Interviewer: A tyrosine stands out beside a strand rich in small hydrophobic residues on our target, the IPT/TIG domain of contact site A protein from Dictyostelium discoideum.

The target sequence is: PTITAVSNGKFGVPTYITITGTGFTGTPVVTIGGQTCDPVIVANTASLQCQFSAQLAPGNSNFDVIVKVGGVPSTGGNGLFKYT

The starting nanobody is: QVQLQESGGGLVQAGGSLRLSCAASGTIDRIRASGWYRQAPGKERELVASIFSGGGTFYADSVKGRFTISRDNAKNTVYLQMNSLKPEDTAVYYCAVAFKGKRYSEYGFAYWGQGTQVTVSS

Predicted structure:
């Protein structure tokens, strides 16, 4: 799978993430900064949503996003998540 | 185990409105997201709208501004208000629910309803 865009979060509140890309089939597993984003709702093969409840450590402004499909990690998601 | 019962489908003229309901029963305390999908004959099933337990909502571009998803937590029921209906909205509509961390079925949802037919005549 590939990642082309990730919506921004807001620190201190629930974050609902939209991820745009390709190859979103089956039951993807999503992590942001190493923390899970679930549940994951696949809208179609190019779009999914998930709920990100973790708060990532201060001092980093950009975080890696990984979507795994069938154990295969995505490309393109490095540094795409930030708080606004 | 969760059981989902859709209702509210039917035949309606273009420009009209329908409200779909999806009542959940069983082990419902672990539900974290709900969604409505639709499937027309010969087409792939598509997400119409979703709602997360914290209140976040999402809509397909084709229905933005016309459809509204909502949830009544006291009744454990998710609604899809469909306004300004068009013939292209004709499909079987399915509700589905997702649990945190559970990955059993298509599109990440753990349980699906049986579907309800919506037919929009011109």
């Amino acid at each position: 799978p590939t990642i082309t865009a990730v919506s921004n979060g807001k620190f201190g509140v629930p974050t609902y993430i939209t991820i745009t890309g390709t190859g979103f089939t089956g039951t993807p597993v999503v992590t942001i900064g190493g923390q899970t984003c679930d549940p994951v709702i696949v809208a179609n093969t190019a779009s999914l949503q998930c709920q990100f409840s973790a708060q990532l450590a201060p001092g980093n402004s950009n975080f890696d996003v990984i979507v795994k499909v069938g154990g295969v990690p995505s490309t393109g998601g490095n540094g795409l998540f930030k708080y606004t | 185990q969760v059981q989902l019962q859709e209702s509210g489908g039917g035949l309606v003229q273009a420009g009209g409105s329908l409200r779909l309901s999806c009542a959940a029963s069983g082990t419902i305390d672990r539900i974290r997201a709900s969604g409505w999908y639709r499937q027309a004959p010969g087409k792939e099933r598509e997400l119409v709208a979703s709602i997360f337990s914290g209140g976040g909502t999402f809509y397909a571009d084709s229905v933005k501004g016309r459809f509204t998803i909502s949830r009544d937590n006291a009744k454990n029921t998710v609604y899809l208000q469909m306004n300004s209906l068009k013939p292209e909205d004709t499909a079987v509509y399915y509700c589905a629910v997702a649990f945190k961390g559970k990955r059993y079925s298509e599109y990440g949802f753990a349980y699906w309803g049986q579907g309800t037919q919506v037919t929009v005549s011109s």

How should we read the results?

Designer: Structures and outcomes alike are computed predictions, so real binding may differ. Numbering is sequential along each chain, without an antibody scheme. Every mutation is in the binder, and each step is compared with the current lead.

Interviewer: We begin with Y107W in CDR3. The tyrosine rests on target V42, and their backbones share a hydrogen bond.

Designer: Predicted binding is about the same, so the starting design stays. Tryptophan keeps both contacts and reaches target A43 and N44, without evident benefit.

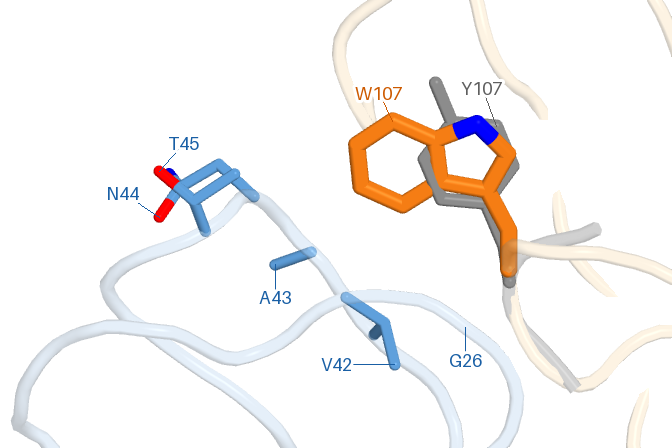
Y107W, with the old side chain gray, the new one orange, and target residues including V42, A43 and N44 blue. In every panel, a dashed line is a polar contact in that particular model; the text counts only contacts that most of the models share.

Interviewer: What about K100R/F109W in CDR3? The lysine touches target D38, the phenylalanine target I41.

Designer: The pair is predicted to bind worse. Both contacts persist, and arginine adds a salt bridge to D38, so the contacts don't explain the loss.

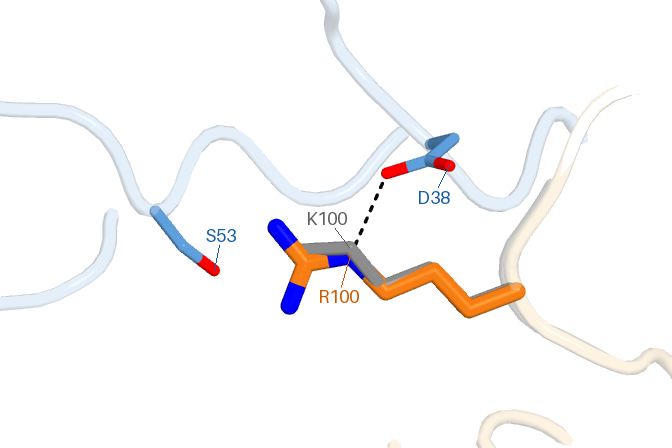
K100R beside target D38 and S53.

Interviewer: In F58N/R103V, the CDR2 phenylalanine lies against target Y16 and Q49, and the CDR3 arginine against target T27.

Designer: Predicted binding is far weaker, with no reliable placement of the nanobody. Losing an aromatic neighbor for Y16 could be costly, though either mutation may be responsible.

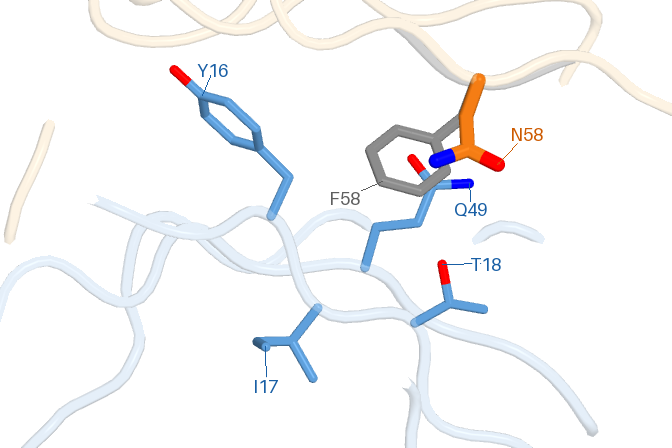
F58N near target Y16 and Q49.

Interviewer: And S50Y/G101D? The CDR2 serine hydrogen-bonds to target Q49, and the CDR3 glycine's backbone to target D38.

Designer: The calculation strongly disfavors it and settles on no clear complex. Tyrosine may crowd the serine's space, or aspartate may repel D38.

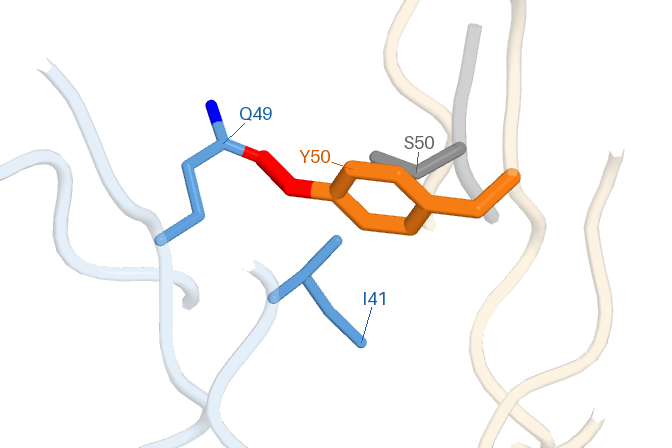
S50Y with target I41 and Q49.

Interviewer: S50R/G56K replaces that same serine and a CDR2 glycine that grazes target Y16.

Designer: It is predicted to bind much more weakly, and its position is uncertain. Both bulky replacements for binder S50 may fit poorly beside target Q49, but neither appears alone.

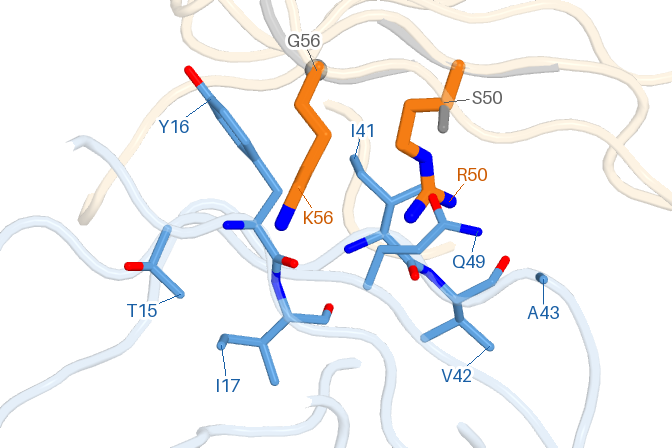
S50R/G56K laid onto the earlier pose, near target Y16, I41 and Q49.

Interviewer: How does G55I fare? This CDR2 glycine also just brushes target Y16.

Designer: Predicted binding is much weaker, with no dependable pose. Glycine allows backbone shapes that branched isoleucine resists, so this turn may need its flexibility or small size.

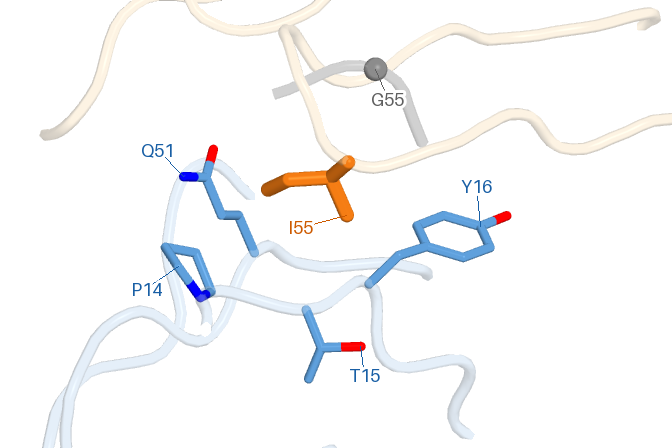
G55I near target Y16 and Q51.

Interviewer: Take G54F/R103H. The CDR2 glycine's backbone hydrogen-bonds to target Y16, while the arginine contacts target T27.

Designer: This is predicted to bind worse, and its contacts can't be assigned with confidence. Phenylalanine might distort the same turn, although histidine could contribute.

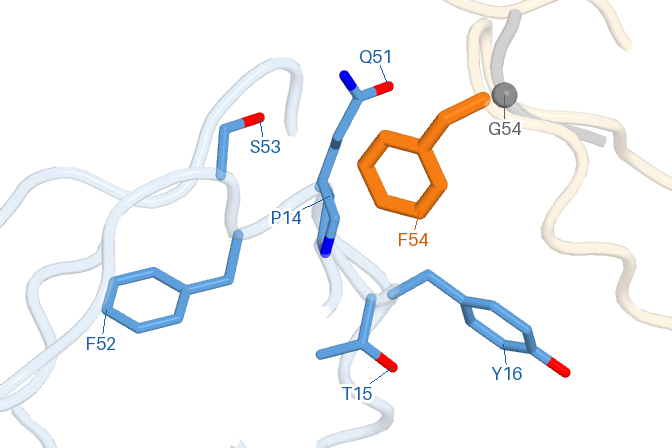
G54F beside target P14, Y16 and Q51.

Interviewer: R32Y/R103I/G108N changes a CDR1 arginine resting on target P39, the arginine on target T27, and a CDR3 glycine skimming target V40.

Designer: It is heavily disfavored by the calculation, leaving no trustworthy arrangement. Two positive charges disappear and a glycine gains a side chain, and any of these could matter.

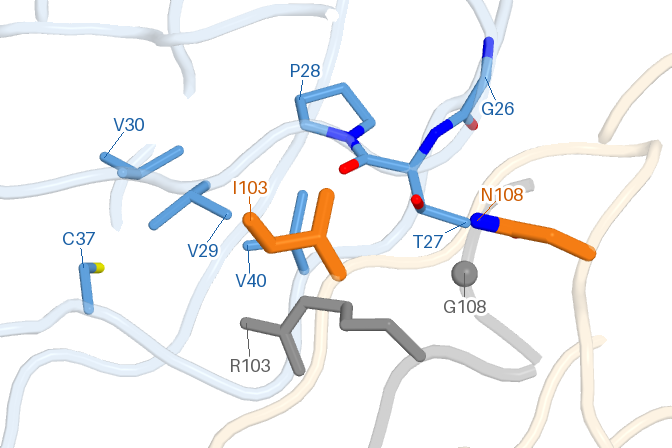
R103I/G108N superimposed on the earlier pose, with target T27 and V40.

Interviewer: What of R32I/F52N? The arginine touches target P39, and the CDR2 phenylalanine spans target Y16, P39, I41, Q49, C50 and Q51.

Designer: It is predicted to bind far worse, without a convincing pose. Small, polar asparagine probably can't replace a ring covering the center of the site, though the arginine's loss confounds that reading.

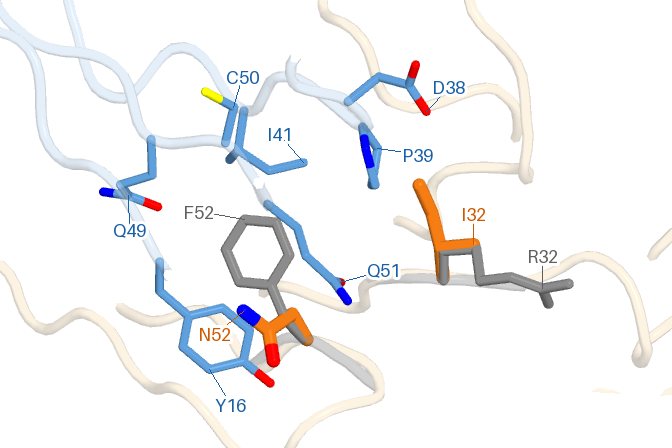
R32I/F52N laid onto the earlier pose, around target Y16, P39, I41 and Q49.

Interviewer: Next comes G56N/F58Y/G101E. Binder G56 grazes target Y16, binder F58 meets target Y16 and Q49, and binder G101 bonds through its backbone to target D38.

Designer: Predicted binding is far weaker, and the interface is unresolved. Again an acid near D38 might be repelled, but the other mutations prevent a firm explanation.

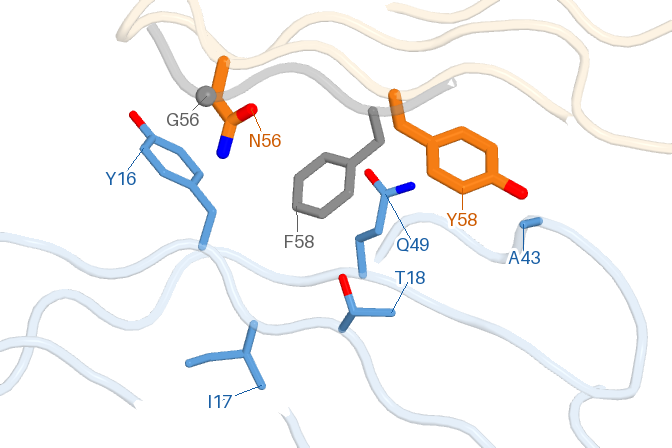
G56N/F58Y with target Y16, T18 and Q49.

Interviewer: Consider G56R/Y104M/Y107W. The glycine brushes target Y16, binder Y104 in CDR3 has no steady partner, and binder Y107 pairs with target V42.

Designer: This is predicted to bind better and becomes the current lead. Arginine lies against target Y16, methionine finds no lasting contact, and tryptophan touches target V42, A43 and N44, adding a backbone bond to target G26. Framework L47 gains a backbone bond to target A43, while binder G54 and G101 lose their hydrogen bonds. Arginine suits aromatic faces, and Y107W alone is neutral, so G56R is a plausible contributor, though it isn't isolated.

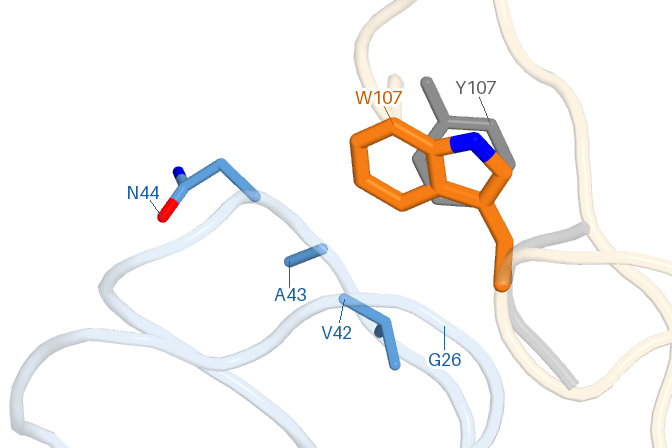
Y107W with target G26, V42, A43 and N44.

Interviewer: On that lead, what does A33V do? The CDR1 alanine sits against target I41.

Designer: It is predicted to bind much more weakly. Valine touches target P39 and I41, and binder G101 regains its bond, but binder F52 loses contact with both P39 and I41. Valine may be displacing that central ring.

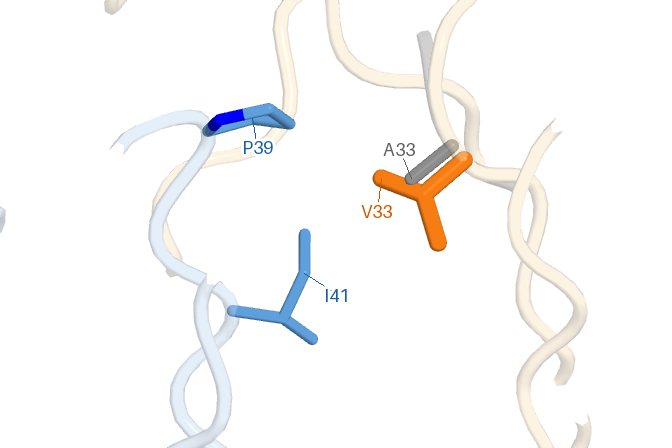
A33V beside target P39 and I41.

Interviewer: And S105K, at a CDR3 serine that lightly touches target T27?

Designer: Predicted binding is essentially unchanged, so the lead stays. Lysine finds no steady partner and probably faces solvent. Binder G101 recovers its bond to target D38, to no clear advantage.

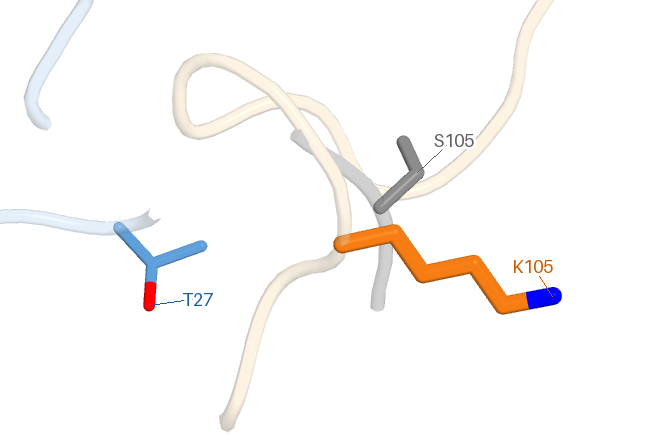
S105K near target T27.

Interviewer: G108Y replaces the glycine that now skims target G26 and V40.

Designer: The calculation strongly disfavors it and offers no reliable complex. A large ring here may disrupt the backbone pairing of neighboring binder W107.

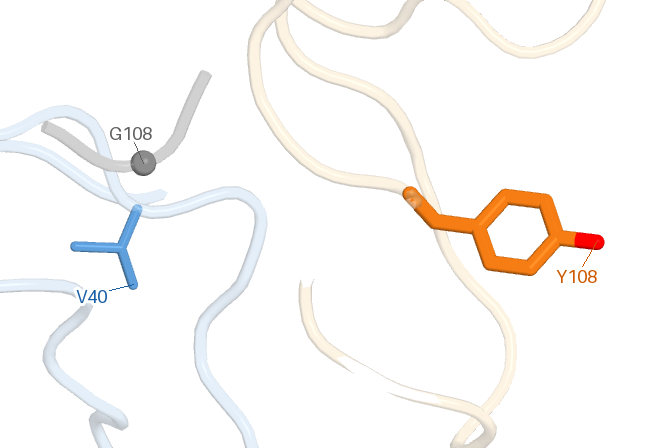
G108Y overlaid on the earlier pose, beside target V40.

Interviewer: What about A33V/F99D? The alanine contacts target I41, and the CDR3 phenylalanine only grazes target P39.

Designer: The pair is predicted to bind more tightly and becomes the current lead. Valine covers target P39 and I41, and this time binder F52 keeps its contacts. Binder R32 gains a salt bridge to target D38 and a hydrogen bond to its backbone. The backbone of binder S105 bonds to target T27, while binder L47 leaves target I41. Aspartate has no steady target contact, yet it reverses the outcome of A33V alone, perhaps because removing the ring lets the loops settle around valine.

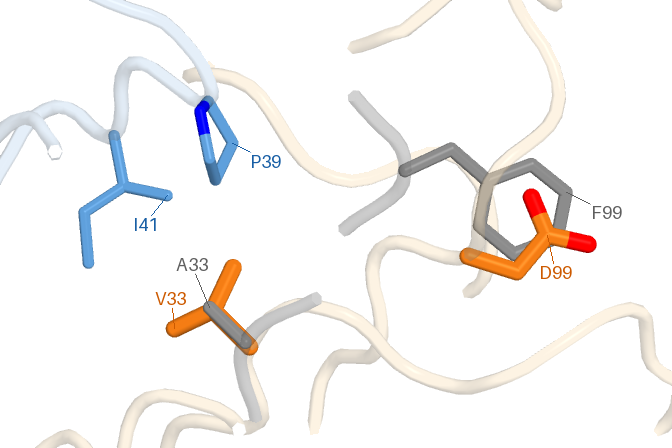
A33V/F99D with target P39 and I41.

Interviewer: S105L/G108V changes the serine bonded to target T27 and the glycine brushing target G26, V40 and I41.

Designer: Predicted binding is far weaker, with no credible placement. Every variant replacing binder G108 fares badly, suggesting little room there, although leucine may also hurt.

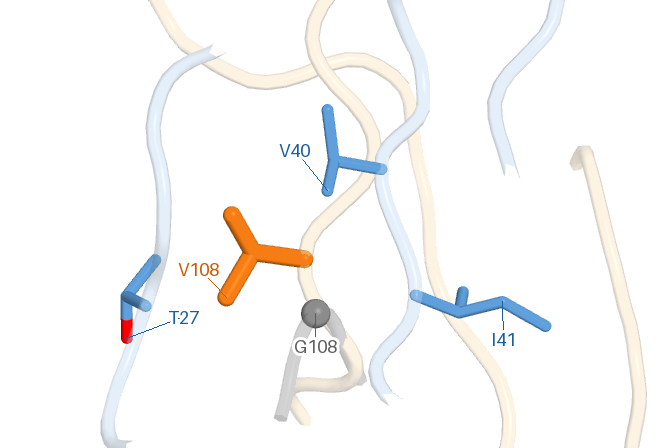
G108V laid onto the earlier pose, near target T27, V40 and I41.

Interviewer: How about F52Y/F58L? The first ring covers the site's center, including target P39 and I41, and both touch target Y16 and Q49.

Designer: It is predicted to bind much worse, and no pose is convincing. Burying a hydroxyl may be costly, or leucine may substitute poorly for a flat ring.

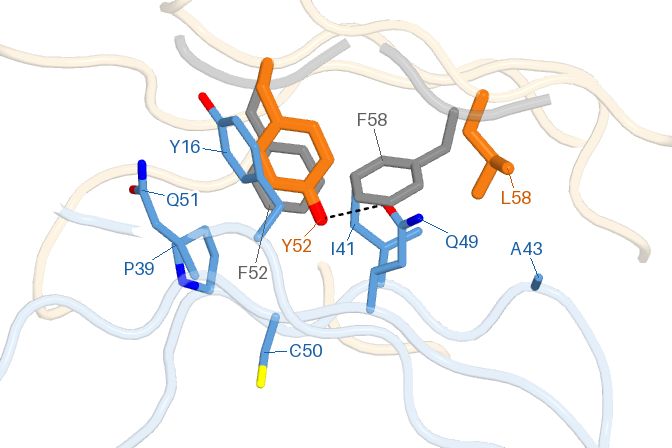
F52Y/F58L among target Y16, P39, I41 and Q49.

Interviewer: And M104P, where the CDR3 methionine has no steady target contact?

Designer: It is favored by the calculation and becomes the current lead. Proline rests on target T27, while binder R32 loses its bond to the backbone of target D38 but keeps the salt bridge. Proline may help both by touching the target and by stiffening the loop.

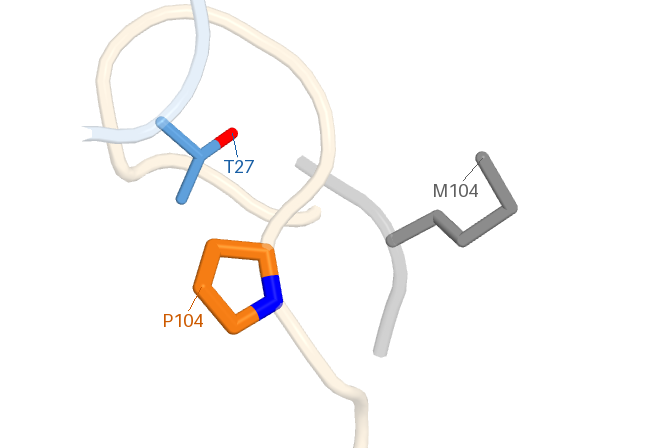
M104P beside target T27, with the old binder laid onto the new pose.

Interviewer: Which design comes out best overall?

Designer: The one carrying A33V/G56R/F99D/Y104P/Y107W, which is predicted to bind far better than the start, with a confidently modelled interface.

Its sequence is: QVQLQESGGGLVQAGGSLRLSCAASGTIDRIRVSGWYRQAPGKERELVASIFSGGRTFYADSVKGRFTISRDNAKNTVYLQMNSLKPEDTAVYYCAVADKGKRPSEWGFAYWGQGTQVTVSS

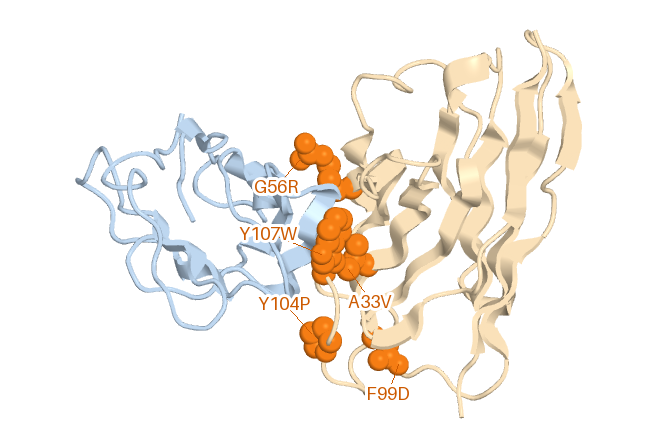
The final complex, with the target pale blue, the binder pale orange, and side chains differing from the start as orange spheres.

Interviewer: So what does this target want from a binder?

Designer: The predictions favor hydrophobic cover over target P39 and I41, supplied by binder F52, F109 and V33, with that valine favored only alongside F99D. Around target Y16, they favor the binder's aromatic F58 and long, cationic R56. Small, polar binder S50 meets target Q49, and positive binder R32 pairs with target D38.

Binder Y37, L47 and W107 hydrogen-bond to the target backbone at V42 and A43, while binder P104 and S105 hold CDR3 against target T27. The predictions argue against enlarging binder G55 or G108 and, less certainly because those mutations come in groups, against bulk at binder position 50, acids at 101, or replacing the phenylalanines at 52 and 58.